Editing a minibinder against a DUF302 domain-containing protein

The surface that the binder covered on this DUF302 domain-containing protein was largely hydrophobic and edged with charged side chains. It took in a helix rich in nonpolar residues, neighboring strands, the start of the chain and a helix near its far end. The binder, 75 residues long, met it mainly with the first and third of its three helices. All the structures and binding effects described here were predicted by computer, and none was measured.

Target sequence: MYVHKKETNLSFEKAVDKVKEELKKEGFGVLSEIRVDKLFKEKLGLDMEEYVILGVCNPKFSSQLIGIDYDSGAFLPCNILVYIKGGKTYVSAMLPTKAMEVAENEKLLKVAEQVEEIVKRVVDRV

Starting binder sequence: KSDAEEFFEEHAEIFRKAAKKGGEEIEKYAEAFKKYRDEYRKLAANGEEDSLEAKLLFLEGAATFRSFLEWLANQ

This is the structural model for those sequences.
């Protein structure tokens, strides 16, 4: 399992707002926001249910990761998804430890574990 | 199905629909993604879905999709 995923009873818009609120409490900011549904409609003429990718970051952790291995930036930022599928709202986050295990670096994994604990809390509170 | 298999199936369908709109660049992304999916499937069929190689193929598939989104946003 490389994601932590939860169905929420919130609407898409409220779920996105709640994710951002919970991230802020943990010192995480949203660096990027890609509305995939709008992008696909505008550029490809494809209809899909709402889908957003949030690129999220806390400089405390990102600076530690890059300080251990400059190439660790290839795994950043962490992504949290909010999407509708079958009329239900989901919040899904990539698990940093699963993303970084291919680097085979224990120091990176220890920081990734700390980030992962936070990301799981954010998802669970939505 | 594993989460990785589901990921590959769902996103392959996205690429198939996008490729119908045409364009050399979209077809390059779709072909790269299909290659990673097919290689992953071979490993999964052999019971190797937890191997480092399978995990790298999943990451490459995810990166291909992200690059496609970034390219598309700039069109």
């Amino acid at each position: 399992m490389y994601v932590h995923k939860k169905e929420t009873n919130l609407s898409f818009e409220k779920a996105v707002d709640k994710v951002k609120e919970e991230l802020k409490k943990e010192g995480f900011g949203v660096l990027s926001e890609i509305r995939v549904d709008k992008l696909f409609k505008e550029k490809l003429g494809l209809d899909m249910e709402e889908y957003v990718i949030l690129g999220v970051c806390n400089p405390k952790f990102s600076s530690q990761l890059i300080g251990i291995d400059y190439d660790s930036g290839a795994f950043l930022p962490c992504n949290i998804l909010v999407y509708i599928k079958g009329g239900k709202t989901y919040v899904s986050a990539m698990l940093p430890t699963k993303a970084m295990e291919v680097a085979e670096n224990e120091k990176l994994l220890k920081v990734a574990e700390q980030v992962e604990e936070i990301v799981k809390r954010v998802v669970d509170r939505v | 199905k594993s989460d990785a298999e589901e990921f590959f199936e769902e996103h392959a369908e996205i690429f198939r629909k996008a490729a119908k709109k045409g364009g050399e660049e979209i077809e390059k992304y779709a072909e790269a993604f299909k290659k990673y999916r097919d290689e992953y499937r071979k490993l999964a069929a052999n019971g190797e879905e937890d191997s480092l190689e399978a995990k790298l193929l999943f990451l490459e598939g995810a990166a291909t999709f992200r690059s496609f989104l970034e390219w598309l946003a700039n069109q």

Each design was made from the best one so far, the parent, and compared with it.

The first edit was L69D, at a leucine in the binder's third helix that lay against target V36, L39 and F40. The design was predicted to bind far more weakly, and it could not be placed reliably on the target. A carboxylate among those nonpolar side chains would probably lose its water with nothing to compensate.

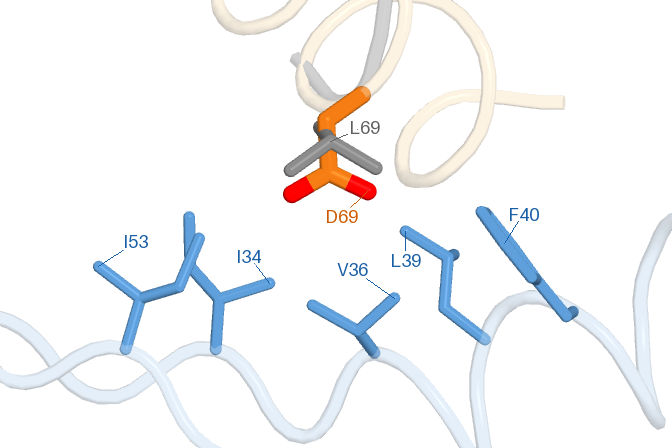
L69D laid onto the parent's pose near target V36, L39 and F40, with the old side chain gray, the new one orange and target residues blue. These views use one predicted model apiece and draw its polar contacts as dashes; the text follows the consensus of the predictions, so the two can differ.

F58Y added a hydroxyl to a third-helix ring that rested on target Y2. Predicted affinity was lower. The tyrosine still met Y2, and binder K55 now reached it too, but binder D3 lost touch with it. The hydroxyl may have disturbed the fit around the start of the target's chain.

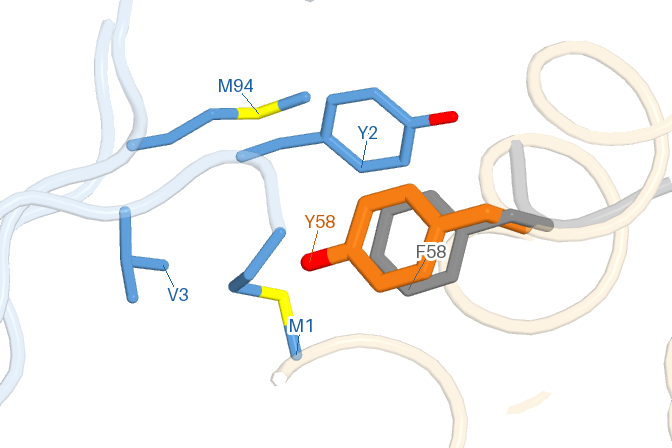
F58Y with target M1, Y2, V3 and M94.

N46K changed an asparagine in the second helix that had no lasting contact with the target. The edit was predicted to be neutral, and the parent stayed. The lysine found no partner either, which presumably explained the indifference.

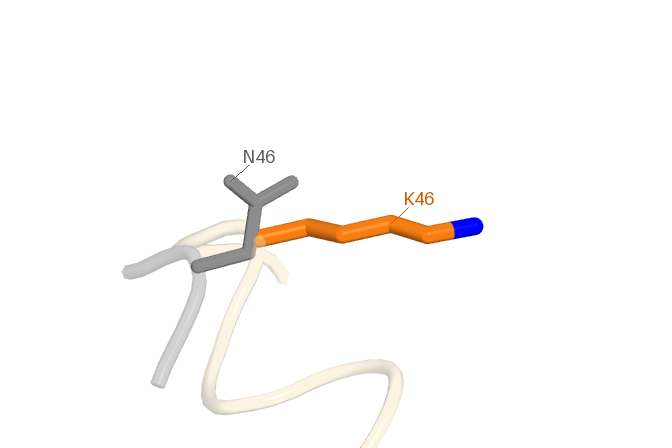
N46K, with no target residue near enough to be drawn.

F58V swapped the ring beside target Y2 for a small, branched side chain. This design came out behind in the prediction, and its position on the target was uncertain. Valine is hydrophobic, but it was probably too short to stand in for the ring.

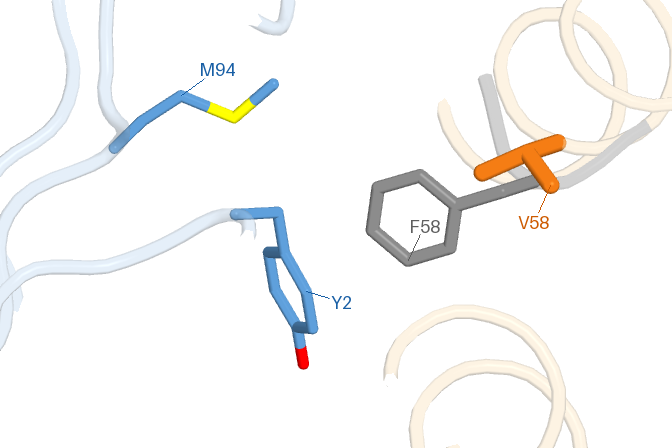
F58V with target Y2 and M94.

L56K put a charge in the third helix, where leucine had touched target V102. The design was predicted to bind more tightly and became the parent. Lysine kept the V102 contact, plausibly through the hydrocarbon part of its side chain. Elsewhere, binder D3 gained hydrogen bonds to the backbone of target Y2 and V3, while binder F65 left target F40. The benefit may have come from this resettling, since the contact at the edited position was much the same.

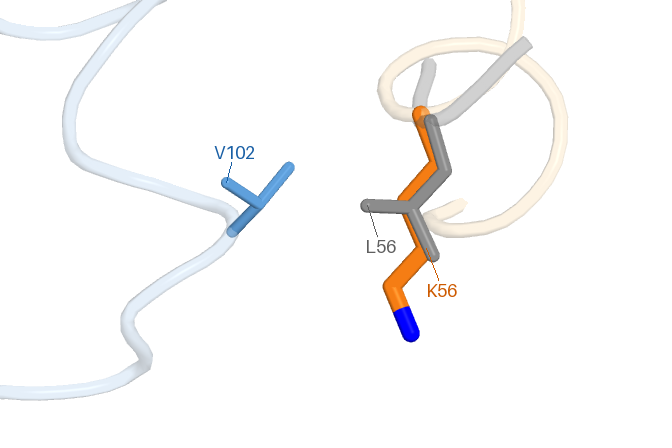
L56K with target V102.

D3N removed the charge from that first-helix aspartate, which nestled against target M1, Y2 and V3 and made the backbone hydrogen bonds. The prediction rated the edit deleterious. Asparagine stayed beside M1 and V3 but lost those bonds, although the backbone of binder E49 picked up one to target Y2. A carboxylate was likely the better acceptor for the target's backbone NH groups.

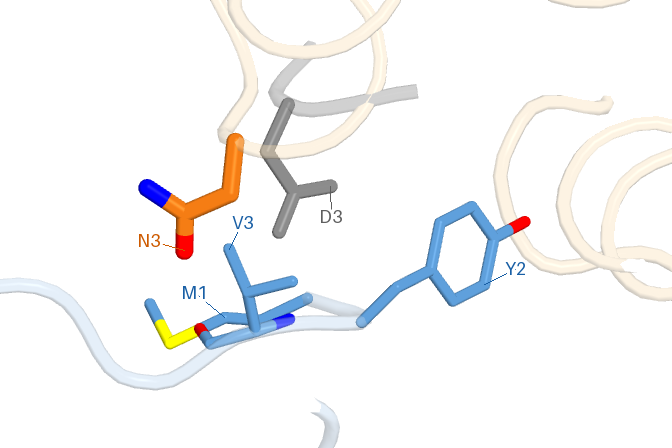
D3N with target M1, Y2 and V3.

R66I replaced a third-helix arginine that leaned on target I34. Predicted affinity was much lower. The isoleucine only grazed target I53 and N79. In this parent, the arginine's long reach apparently counted for more than a nonpolar side chain did.

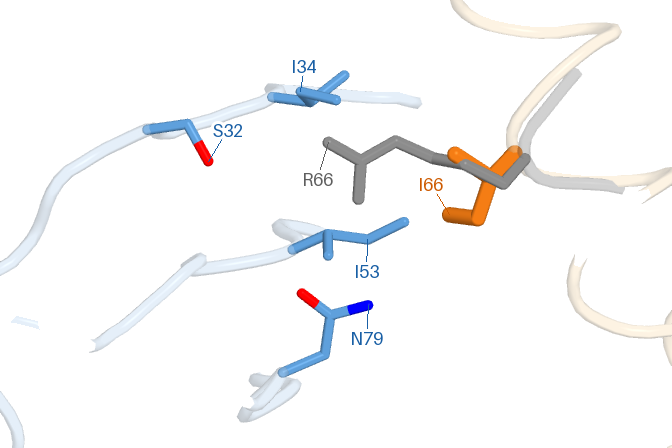
R66I with target S32, I34, I53 and N79.

D3N/A73E paired the edit at the aspartate bonded to the target's backbone with one at a third-helix alanine touching target L39. The pair came out behind in the prediction. The glutamate kept L39 and gained a backbone hydrogen bond with target K43, but position 3 again lost its bonds, and binder R66 left target I34. Since D3N alone had also fallen behind, A73E could not be blamed, though it brought no rescue.

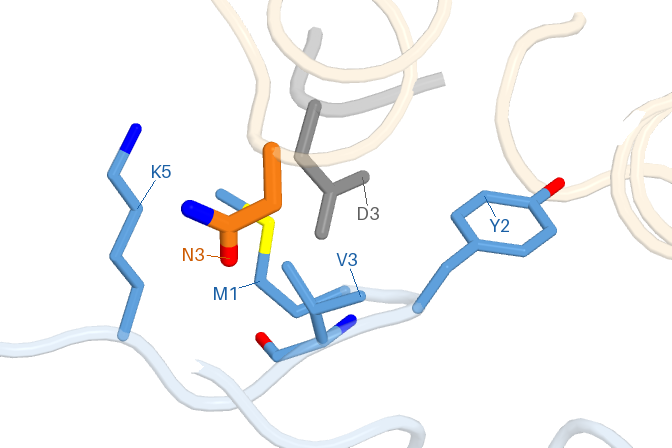
The D3N edit of D3N/A73E, with target M1, Y2, V3 and K5.

F58N placed a small amide where the binder's ring now contacted both target Y2 and M94. The design was predicted to bind more weakly. Asparagine merely brushed target M1 and Y2, and binder D3 lost its backbone hydrogen bonds. The ring seemed both to fill this spot and to help hold the target's first residues in place.

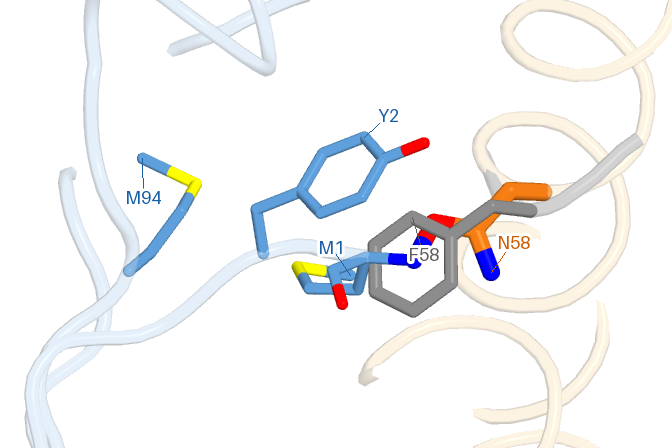
F58N with target M1, Y2 and M94.

F7W enlarged a first-helix phenylalanine that had no persistent target contact. This edit was predicted to be deleterious. The tryptophan did reach target Y2, but the hydrogen bonds from binder D3 to target Y2 and V3 disappeared. The added bulk may have displaced something more valuable than the contact it made.

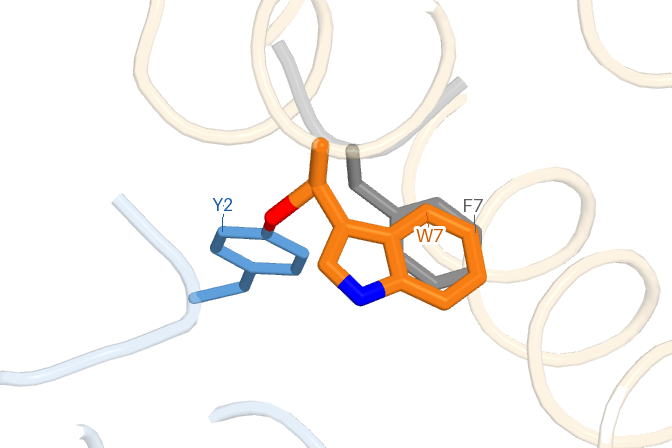
F7W with target Y2.

L69A trimmed the binder leucine lying against target V36, L39 and F40. Predicted affinity was higher, and this design became the parent. The alanine made only light contact with target I34, V36, L39 and I53. In the first helix, however, binder E10 gained a salt bridge to target K5 and a hydrogen bond to target Y83, and binder H11 met target Y51. A smaller side chain perhaps let the whole binder sit closer. Set beside L69D, this suggested that the site welcomed less bulk as long as it stayed nonpolar.

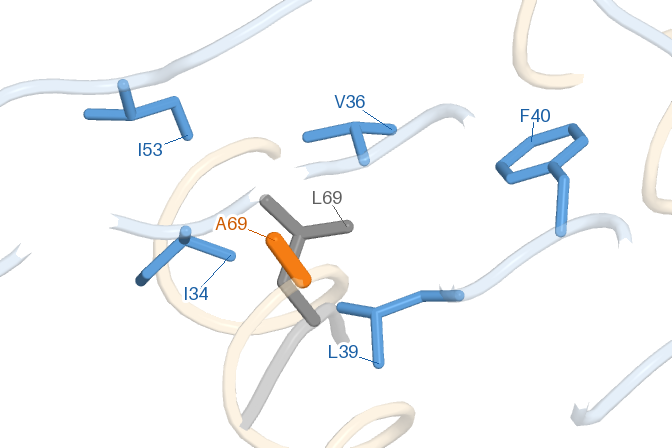
L69A with target I34, V36, L39, F40 and I53.

E70R reversed the charge on a third-helix residue that just skimmed target I34. Predicted affinity was about the same, so the edit was not kept. The arginine was equally peripheral. Nearby, binder R66 lost target I34 and traded a hydrogen bond with target N79 for a simple contact, at no evident net cost.

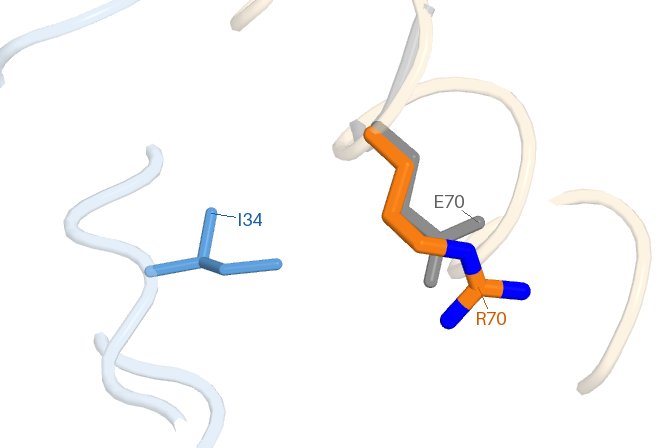
E70R with target I34.

A4R/F7M changed two first-helix residues, an alanine against target Y2 and the phenylalanine with no stable target partner. The design came out far behind in the prediction. Arginine remained on Y2 and methionine hardly reached it, while binder D3 lost its hold on target V3 and binder E6 lost a salt bridge to target K5. The helix may have been pushed out of position, but neither edit could be singled out.

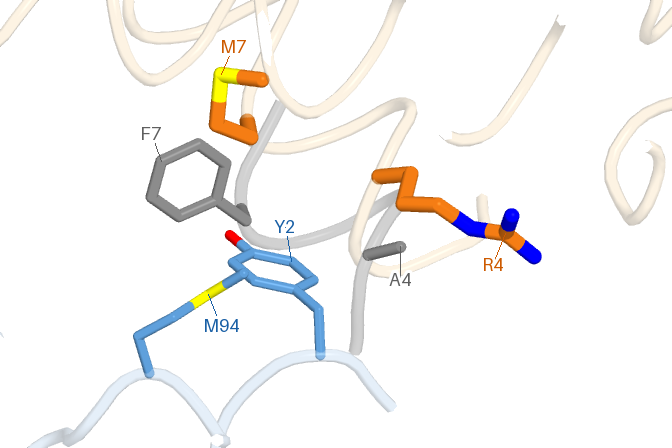
A4R/F7M with target Y2 and M94.

D3E kept the charge but lengthened the side chain that touched target M1, Y2 and V3 and bonded to the backbone there. The design was predicted to bind much more weakly. Glutamate retained M1 and V3 without the hydrogen bonds, and the backbone of binder K55 lost its bond to target Y2. Together with D3N, this implied that the site needed both aspartate's charge and its short length.

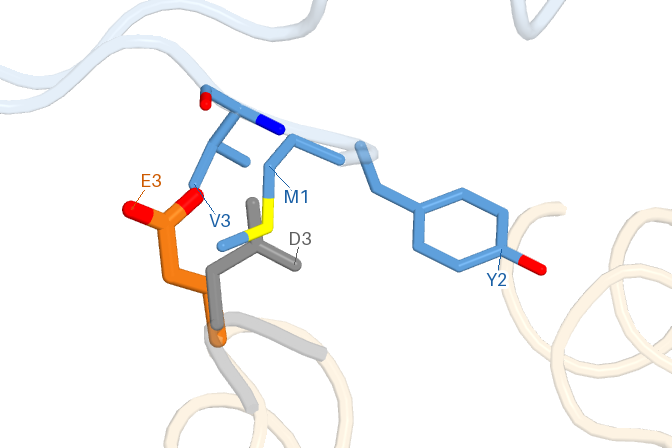
D3E with target M1, Y2 and V3.

F65Y added a hydroxyl to a third-helix ring that by now sat among target V36, Y51 and I53. The edit was predicted to be strongly deleterious, and no dependable placement of the binder emerged. That largely nonpolar hollow probably offered too little room, or no partner, for the hydroxyl.

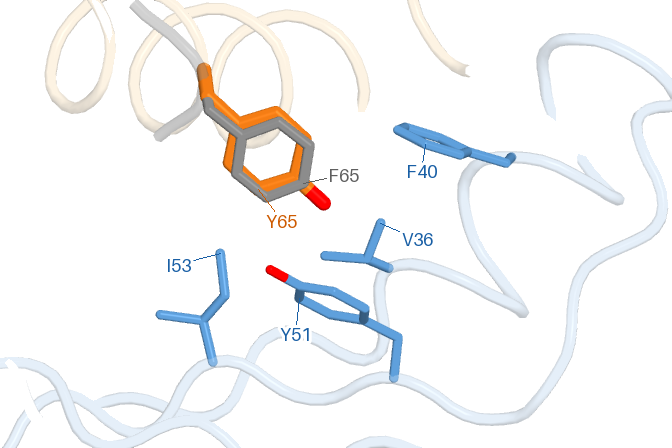
F65Y with target V36, F40, Y51 and I53.

F58Y was then tried in the current parent, where the phenylalanine lay against target Y2 and M94. Predicted affinity was far lower. Tyrosine kept both neighbors, but the salt bridge from binder E10 to target K5 went, as did the contact of binder I14 with target M48 and the backbone bond of binder K55 to target Y2. Accommodating the hydroxyl may have shifted the binder enough to undo distant contacts.

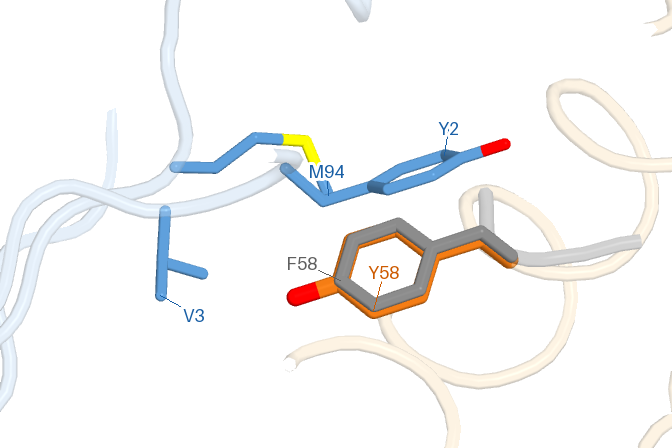
F58Y with target Y2, V3 and M94.

E10D/Y40F shortened a first-helix glutamate that paired with target K5 and K85 and bonded to target Y83. It also removed the hydroxyl from a second-helix tyrosine resting on target Y2. The design came out ahead in the prediction and became the parent. The aspartate kept only its pairing with K85, and the phenylalanine stayed on Y2. Binder E6 gained a salt bridge to target K85 and binder L59 reached target F75, while binder R66 left target I34. Better-arranged charges or a less polar ring could have helped, but the two edits were not tested apart.

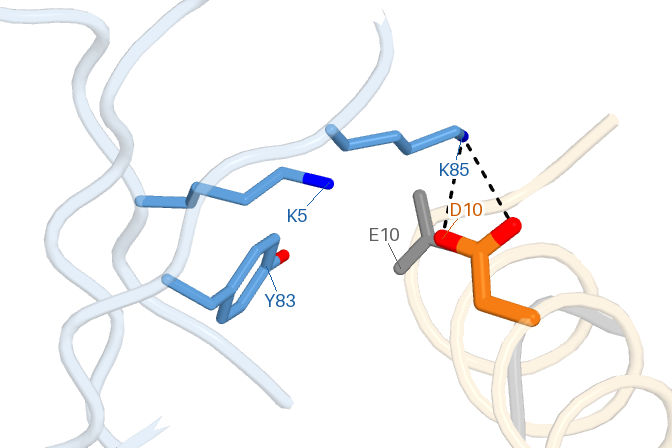
The E10D edit of E10D/Y40F, with target K5, Y83 and K85.

I14L/R66I altered a first-helix isoleucine touching target F40 and Y51, along with the arginine, which now only brushed target N79. The pair was predicted to be neutral and was not kept. Leucine exchanged target F40 for M48 while retaining Y51, and the new isoleucine settled on target I53. R66I had been costly earlier, so either the arginine mattered less in this parent or I14L offset its loss.

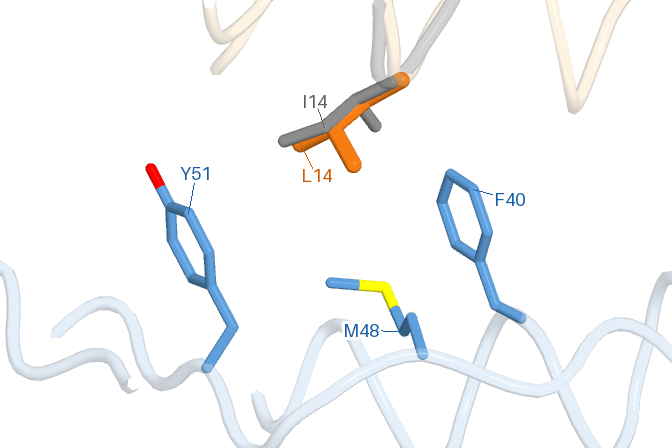
The I14L edit of I14L/R66I, with target F40, M48 and Y51.

The best design overall therefore carried E10D/Y40F/L56K/L69A. It was predicted to bind far more tightly than the starting binder, and its interface was modelled with confidence.

Final binder sequence: KSDAEEFFEDHAEIFRKAAKKGGEEIEKYAEAFKKYRDEFRKLAANGEEDSLEAKKLFLEGAATFRSFAEWLANQ

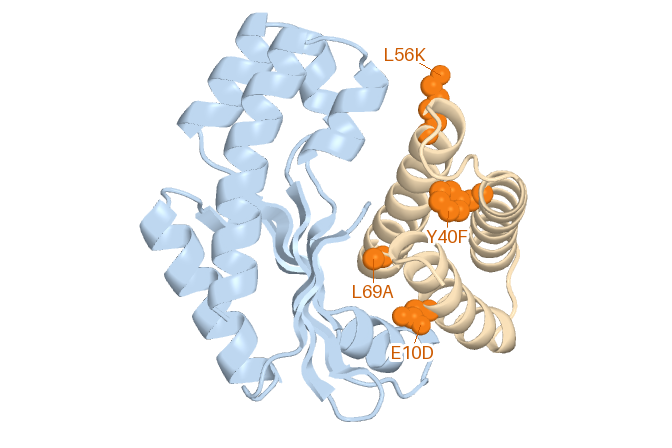
The final complex, with the target pale blue, the binder pale orange and the side chains that differ from the start shown as orange spheres.

At the start of the target's chain, the predictions favored aspartate at binder position 3, bonded to the backbone of target Y2 and V3, and phenylalanine at binder position 58, against target Y2, V3 and M94. Along the hydrophobic stretch, they favored phenylalanine over tyrosine at binder position 65, among target V36, Y51 and I53, and a small alanine at position 69. Lysine was preferred to leucine at binder position 56, beside target V102. Aspartate at position 10, facing target K85, and phenylalanine at position 40, on target Y2, were supported only as a pair.

Other modelled contacts completed the interface, though they were not tested singly. Binder I14, F68 and L72 covered target F40, binder L59 lay against target F75, M94, A99 and V102, binder E6 paired with target K5 and K85, and binder K55 paired with target E101.

The predictions argued against a negative charge at binder position 69, a hydroxyl on either ring at 58 or 65, a small side chain at 58, a longer or uncharged one at 3, and tryptophan at 7. Above all, they favored side chains that fitted their own site while leaving the binder's hold on the target's first few residues undisturbed.